# Redesigning a minibinder against a Halobaculum universal stress protein

The starting design was a 71-residue minibinder, and modelling could not place it on its target with any confidence. That target was a universal stress protein, or possibly one domain of it, from an unclassified Halobaculum.

Target sequence: MEYLVAVDGSSDSDPAVRHAGRLAAATDGRVWVVHAVTPREYAAACSPAPTDDSRSPDIETAAARGETAVSEAAARLRGDGVTVPDTHLLYGEPTETIPTFARERADEIVVGHRGQSSASDRVLGSVAVGLLDRTDVPVTVVG

Starting binder sequence: SSRVIKMVLKMLARAYEQMLSGPPVEFGESFREMLGGDERADKIIRILEEGKREGRSKKEVMKEVEKILQQ

Folding the sequences together gives this model.
């Protein structure tokens, strides 16, 4: 069984990563770890936010955060004995790129649900909702 | 603008590095629009794919891509 887990560059993806790991362990399967880097994410990173502007956010910083996110998730899974064949950055909107990447590679897509830091927020994020409408690959929303 | 072009170039440079060591990189519709539409995006993707095939350095490939982006 081939599982694809999408991480968003924060610890909010931890439940999805753990769930994908349990599925892969139970099925003697593998986990692919991906992050979608969006044009909007880069535009926001370059906006002059009222923050420490001396570390001006740019495309290189946003991609590096994505690389760190996939690397850390892969290391956690591998530390648990799960086979992670590779990690990837997907360039574009997650609801377009994740289904395309999964179509020929994955039996199941695992994603976190939005708003995990607030226990009162039970609304599915736009990524989870968009995936349910855009892929024939089964989608598991964790959270 | 020059800032947007620099941001796009850094993203494409990262994508090129990934292409060299892994499976093909995919660019969605929103990213293609940011590059200036499908025709222009296809031209940029061809430059990246040819660069990989010919073993060209990241620096060399990005110079060609920059020319397309500056138009």

Every structure here was predicted, and every verdict on binding came from scoring those predicted interfaces, not from measurement. In each trial, a script made mutations in the running best, at first the starting design, and the variant was compared with it. Mutated residues always belong to the binder.

## Trial 1

The variant with Gln18 to Glu and Met34 to Leu was built from the running best, and was predicted to be the weaker binder. The first mutation added a negative charge to helix 1, and the second put a branched hydrophobic side chain in helix 2. Neither design had a reliable placement, so contacts could not explain the difference.

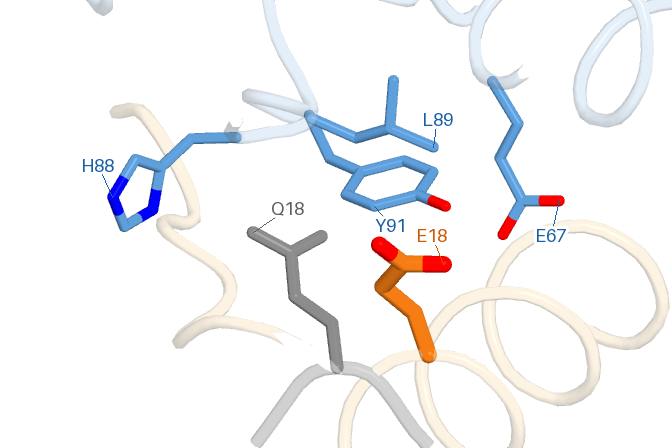
Gln18 to Glu is shown with target Glu67, His88, Leu89 and Tyr91; in the close-ups, old side chains are gray, new ones orange and target residues blue. Here and below, any dashes link polar atoms that lie close in one sampled model; the text counts only contacts that most of the models share.

## Trial 2

With Met11 to Gln and Gly28 to Met, recognition of the target was expected to deteriorate. Helix 1 traded a hydrophobic side chain for a polar one, while a loop lost the backbone freedom of glycine. The binder still had no settled position, and both mutations were dropped.

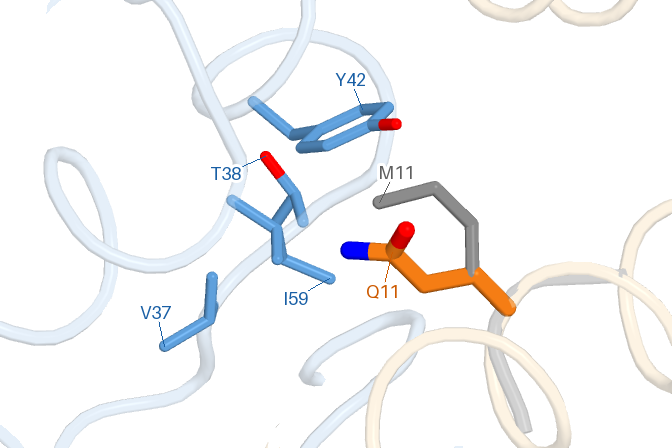
Met11 to Gln is shown with target Val37, Thr38, Tyr42 and Ile59, the designs superimposed.

## Trial 3

Once Ala15 to Leu, Gly28 to Ala and Phe31 to His were in the sequence, predicted affinity was lower. These enlarged a small helix 1 residue, stiffened the loop and made a ring in helix 2 more polar. With no trustworthy model of the complex, the loss could not be traced to any of them.

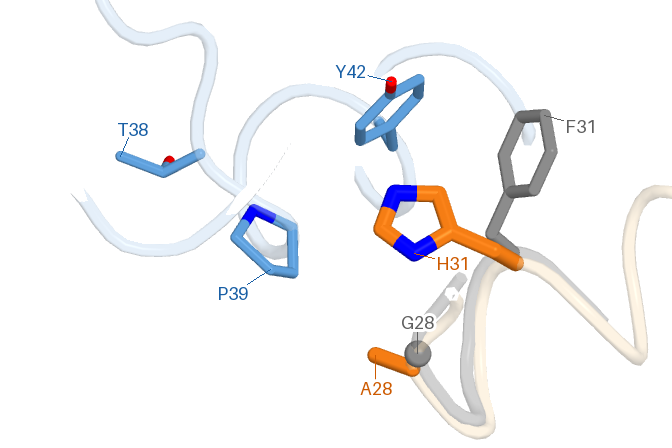
Phe31 to His and Gly28 to Ala are shown with target Thr38, Pro39 and Tyr42, the designs superimposed.

## Trial 4

Pro23 to Ala, Glu29 to Gln and Ser30 to Tyr together seemed, in the model, to hurt binding. A loop lost a rigid proline, and the start of helix 2 lost a negative charge and gained a bulky ring. The binder's position stayed uncertain, and the starting design was kept.

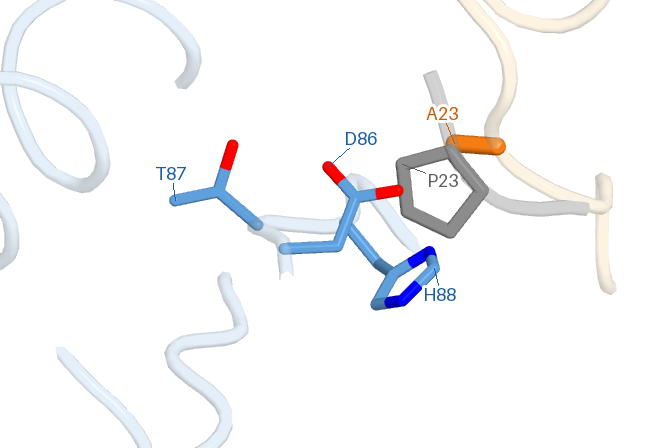
Pro23 to Ala is shown with target Asp86, Thr87 and His88, the designs superimposed.

## Trial 5

Against the running best, Glu26 to Ser, Phe27 to Leu and Phe31 to Ser likely lost on predicted binding. All three shrank side chains, removing an acid and a ring from the binder's strand and another ring from helix 2. Again there were no dependable contacts to compare.

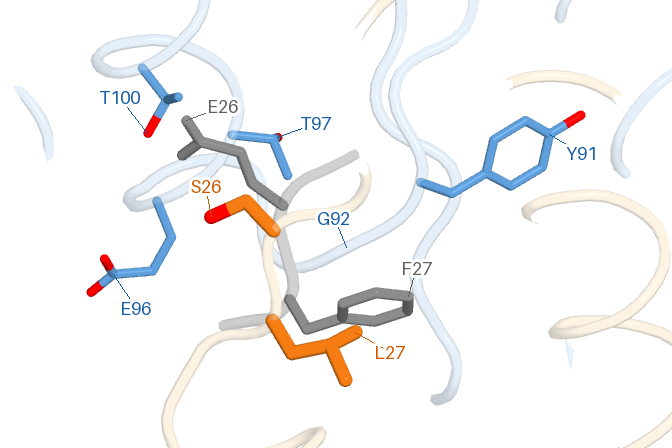
Glu26 to Ser and Phe27 to Leu are shown with target Tyr91, Glu96 and Thr97, the designs superimposed.

## Trial 6

Carrying Lys10 to Trp and Met34 to Val, the binder formed a weaker modelled interaction than the running best. A large ring replaced a positive charge in helix 1, and helix 2 received a residue less suited to helices. No convincing placement emerged to explain the result.

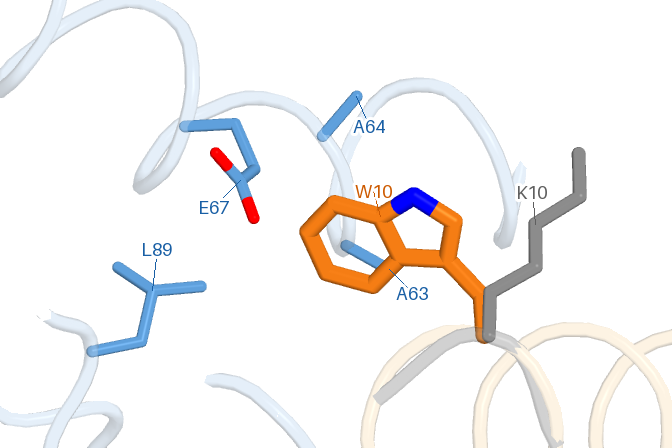
Lys10 to Trp is shown with target Ala63, Ala64, Glu67 and Leu89, the designs superimposed.

## Trial 7

The variant combining Met7 to Phe and Gly28 to Val was predicted to be the weaker binder. It gained an aromatic ring in helix 1 and a branched side chain in the loop, but its position on the target was still unresolved. The starting design remained the running best.

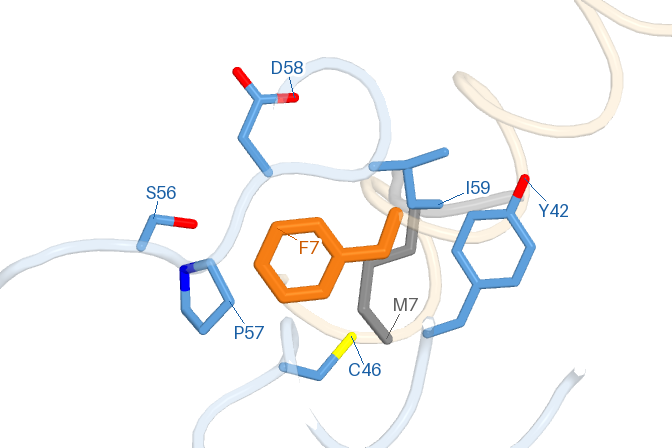
Met7 to Phe is shown with target Tyr42, Cys46, Pro57 and Ile59.

## Trial 8

With Lys10 to Val, Pro23 to Thr and Glu29 to Arg, recognition was expected to improve greatly. The binder now had a well-defined position. Val10, in helix 1, rested against the target's Tyr42, Cys46 and Ile59, and Thr23, in the loop before the strand, lay on target Leu89. Arg29, in helix 2, packed against target Glu96 and hydrogen-bonded to it through the binder's backbone.

Swapping a negative charge for a positive one beside that glutamate plausibly removed a repulsion, although no mutation was tested alone. All three were carried forward.

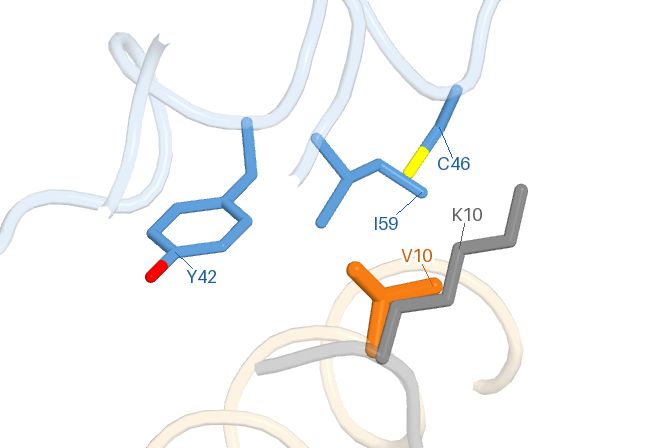
Lys10 to Val is shown with target Tyr42, Cys46 and Ile59, the designs superimposed.

## Trial 9

Once Glu26 to Asp and Arg29 to Ile were made, predicted affinity was far lower, and the defined placement vanished. Glu26 had paired its backbone with the target's strand at Leu89 and Tyr91, touched target His88, Leu90 and Phe101, and formed a salt bridge with target Arg105. Aspartate keeps the charge but may have been too short, while isoleucine offers nothing polar to target Glu96. Either could have been responsible.

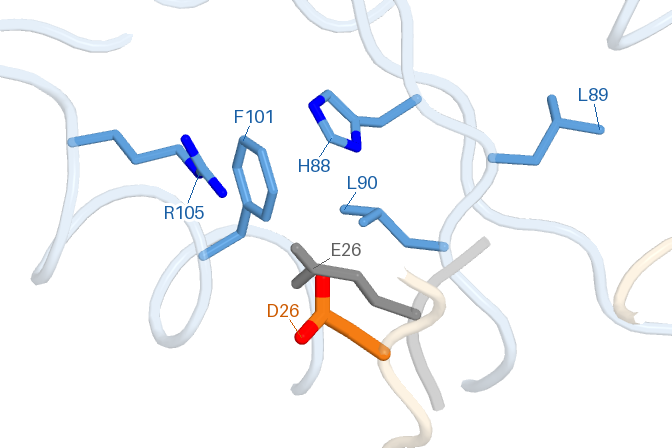
Glu26 to Asp is shown with target His88, Leu90, Phe101 and Arg105.

## Trial 10

Ala15 to Arg with Arg29 to Met seemed to hurt modelled binding badly. Ala15, in helix 1, had sat against the target's Tyr91, where a long, charged side chain may not fit. Methionine also removed the positive charge beside target Glu96. The variant could no longer be placed reliably, and the two effects could not be separated.

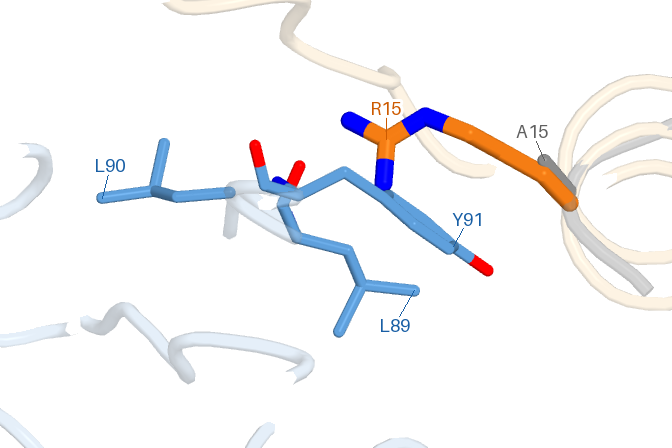
Ala15 to Arg is shown with target Leu89, Leu90 and Tyr91, the designs superimposed.

## Trial 11

Against the running best, Ala15 to Asp, Gln18 to Met and Gly28 to Leu likely lost by a wide margin on predicted binding. All three original residues had met the target's Tyr91: Ala15 by packing, Gln18 by a hydrogen bond and Gly28 by backbone pairing. Gln18 had also leaned on target Glu67 and Leu89. Introducing a charge, removing an amide and crowding the loop around one tyrosine may explain why the binder lost its clear position.

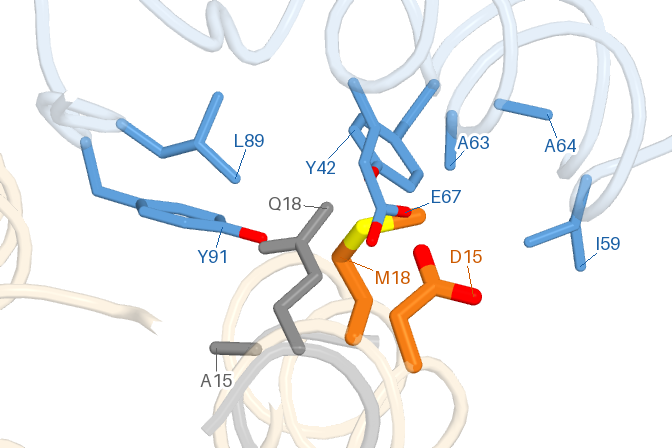
Gln18 to Met and Ala15 to Asp are shown with target Ala63, Glu67, Leu89 and Tyr91, the designs superimposed.

## Trial 12

Carrying Met11 to Leu and Arg14 to His, the binder formed a much weaker predicted interaction, with no dependable placement. In helix 1, Met11 had nestled among the target's Pro39, Tyr42 and Tyr91, while Arg14 had touched target Tyr42 and Ala63 and made a salt bridge with target Glu67. Leucine may have lacked methionine's reach and flexibility, and histidine, short and mostly neutral, was unlikely to preserve the bridge.

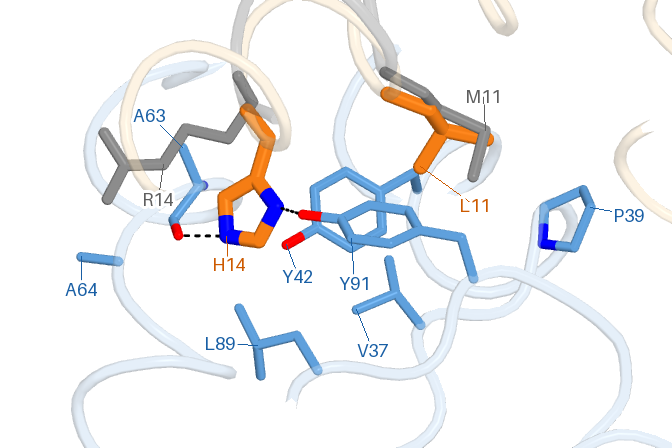
Arg14 to His and Met11 to Leu are shown with target Pro39, Tyr42, Ala63 and Tyr91.

## Trial 13

The variant with Val10 to Lys and Pro24 to Asn was predicted to be the stronger binder. Loop residue Pro24 had touched the target's Asp86 and His88 and paired its backbone with target Leu89. Asn24 kept the last two interactions, hydrogen-bonded to Asp86 and the backbone of target Thr87, and extended the backbone pairing to Thr87. Unlike proline, asparagine can donate hydrogen bonds from both backbone and side chain, which probably suited this strand edge.

Lys10, the original residue, retained target Cys46 and Ile59 but not Tyr42, so valine was evidently not essential. Binder Arg3 also gained a contact with target Pro48. Both mutations were carried forward.

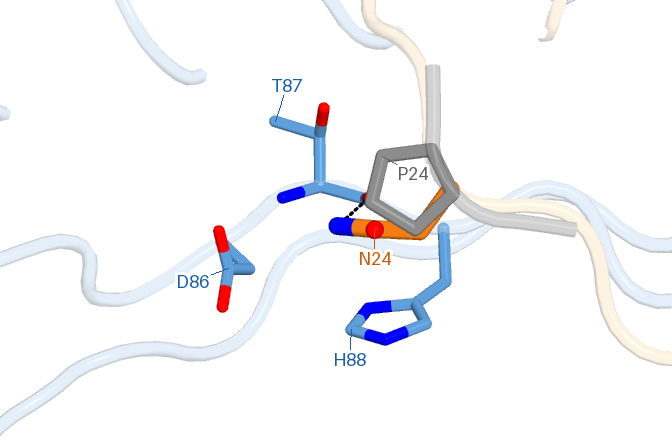
Pro24 to Asn is shown with target Asp86, Thr87 and His88.

## Trial 14

With Lys10 to Glu and Val25 to Phe, recognition was expected to deteriorate sharply. Glu10 lost the target's Cys46 and only grazed its Ile59, while Phe25, in the strand, lay on target Tyr91 as valine had. Binder Arg3 and Met7 lost packing, although binder Met11, Phe31 and Met34 gained some. A new acid may have been unwelcome on this glutamate-rich surface, but the larger ring could also have shifted the fit.

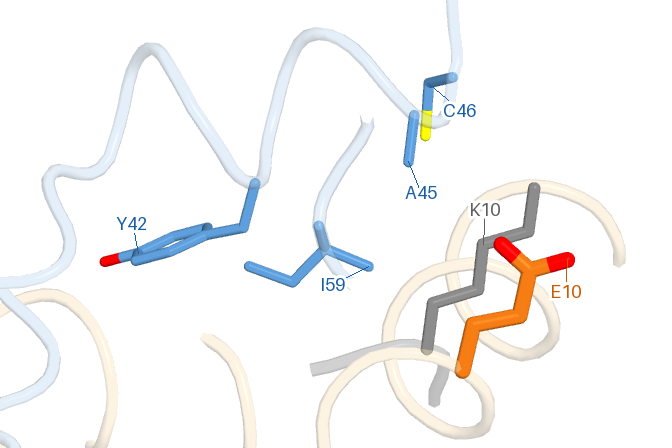
Lys10 to Glu is shown with target Tyr42, Ala45, Cys46 and Ile59.

## Trial 15

Once Arg3 to Lys and Met11 to Ala were in place, predicted affinity was lower. Near the start of helix 1, Arg3 had rested on the target's Pro48, whereas Lys3 found no lasting partner. Ala11 merely brushed target Tyr42, Ile59 and Tyr91, probably leaving methionine's hydrophobic niche underfilled. Binder Met34 also slipped off target Pro39, and a new contact between binder Arg14 and target Glu60 did not compensate.

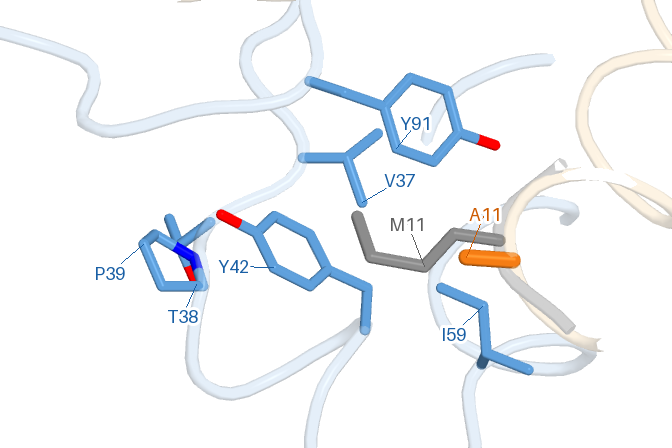
Met11 to Ala is shown with target Pro39, Tyr42, Ile59 and Tyr91.

## Trial 16

Arg3 to His, Gln18 to Arg and Met34 to Ala seemed to hurt computed binding. His3 left the target's Pro48 to touch its Cys46 and hydrogen-bond to that residue's backbone. Arg18 gained a salt bridge with target Glu67 but gave up the hydrogen bond to target Tyr91, and Ala34 no longer reached target Pro39. The lost interactions apparently outweighed the new ones, so an added salt bridge was no guarantee of improvement.

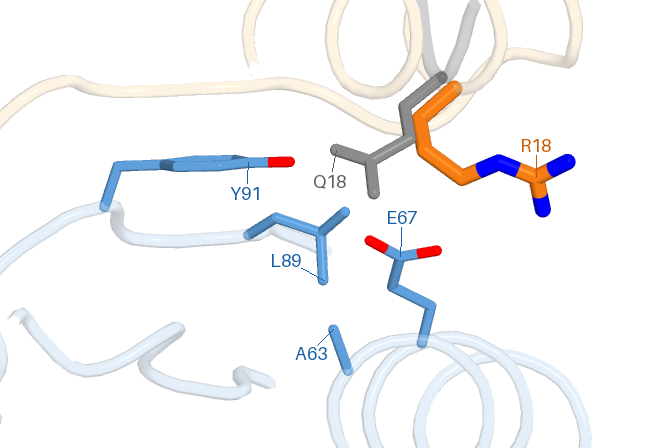
Gln18 to Arg is shown with target Ala63, Glu67, Leu89 and Tyr91.

## Trial 17

Against the running best, Arg3 to Phe and Ser30 to Gly likely lost on predicted binding. Phe3 packed against the target's Cys46 instead of its Pro48. Ser30 had hydrogen-bonded to target Glu96, which Gly30 hardly touched. Losing the hydroxyl, and loosening the start of helix 2, may have contributed, though the change at position 3 could also have mattered.

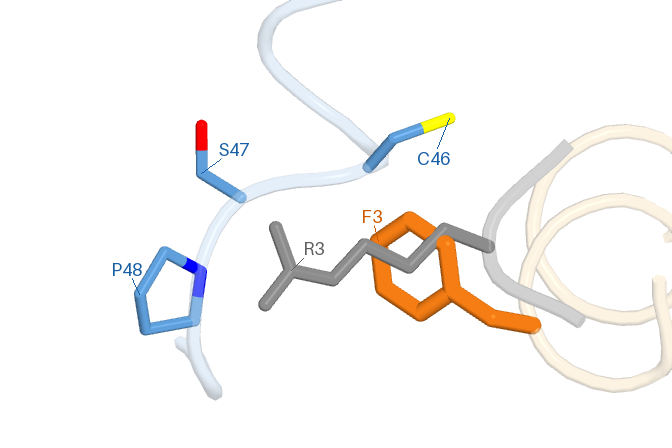
Arg3 to Phe is shown with target Cys46, Ser47 and Pro48.

## Trial 18

Carrying Lys10 to Arg and Thr23 to Phe, the binder formed a far stronger predicted interaction than the running best. Thr23 had reached only the target's Leu89, whereas Phe23 also covered target Glu67 and Val70, spanning strand and helix. A broad ring plausibly buried this largely hydrophobic patch better.

Arg10 left target Cys46 and Ile59 to pack against target Glu41, a suitable neighbour for a positive side chain, though no salt bridge appeared. Binder Met7 and Met11 also picked up Glu41, and Met11 reached Ile59. Meanwhile, binder Arg3 left target Pro48, and Met7 left target Tyr42 and Ala43. Both mutations were carried forward, sharing the credit.

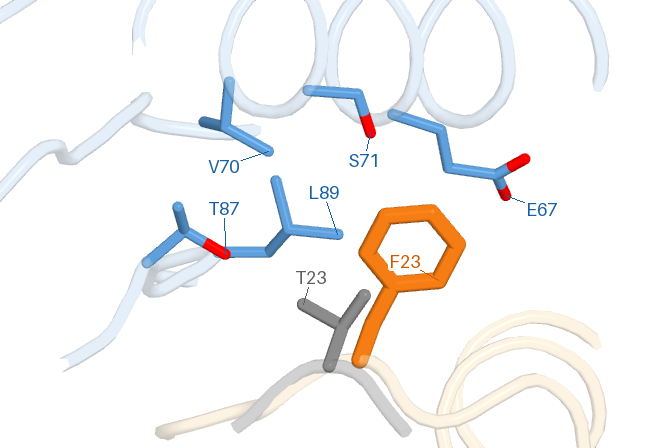
Thr23 to Phe is shown with target Glu67, Val70, Ser71 and Leu89.

## Trial 19

The variant with Asn24 to Pro and Gly28 to Phe was predicted to be much the weaker binder, and lost its defined position. Proline could not donate Asn24's hydrogen bonds to the target's Asp86 and Thr87, and phenylalanine may have disrupted Gly28's backbone pairing with target Tyr91. Since Pro24 had allowed a clear placement earlier, Phe28 was the likelier cause of the collapse, though it was not tested alone.

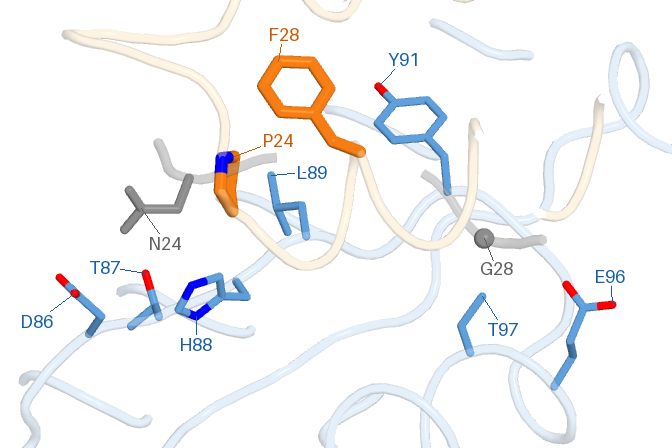
Asn24 to Pro and Gly28 to Phe are shown with target Asp86, Thr87, Leu89 and Tyr91, the designs superimposed.

## The final design and what this target wants

The best design came from trial 18. It differed from the start by Lys10 to Arg, Pro23 to Phe, Pro24 to Asn and Glu29 to Arg, and had a confidently modelled interface with far stronger predicted binding.

Final binder sequence: SSRVIKMVLRMLARAYEQMLSGFNVEFGRSFREMLGGDERADKIIRILEEGKREGRSKKEVMKEVEKILQQ

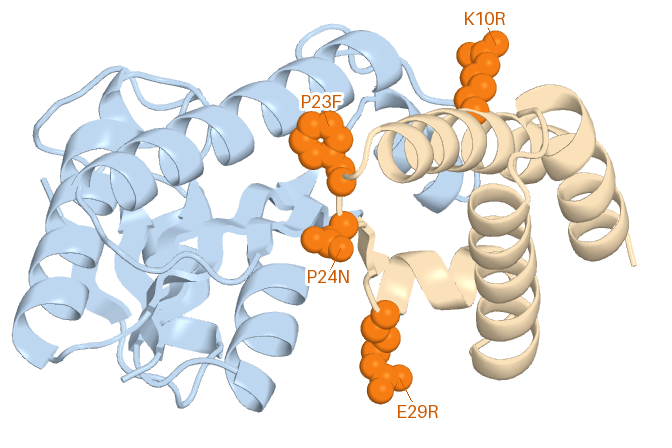
The whole final complex is shown with the target pale blue, the binder pale orange and side chains that differ from the start as orange spheres.

The predictions favored a binder that paired with the target's strand from Thr87 to Tyr91, using the backbone of its own Asn24, Glu26 and Gly28. Along this stretch, they favored an aromatic residue at 23 over target Val70 and Leu89, a hydrogen-bond donor at 24 for target Asp86, and a long acid at 26 for target Arg105. Just beyond it, Arg29 and Ser30 suited target Glu96.

Target Tyr91 was a hub, surrounded by the binder's small Ala15, hydrogen-bonding Gln18 and hydrophobic Val25, Phe27 and Phe31. The models also favored flexible hydrophobic side chains at binder positions 11 and 34 around target Tyr42. Positive residues suited helix 1, with Arg10 beside target Glu41, Arg14 bridging target Glu60 and Glu67, and Arg3 hydrogen-bonding to the target's backbone at Ala44 and Ser47. Binder Glu17 remained close to the like-charged target Glu60, a possible liability that was never tested.

The predictions disfavored replacing the binder's Gly28, enlarging Ala15, shortening Met11, Glu26 or Met34, or placing an acid at 10 or 29. Because every trial combined mutations, these are inferred preferences, best supported where several variants agreed, as at Gly28.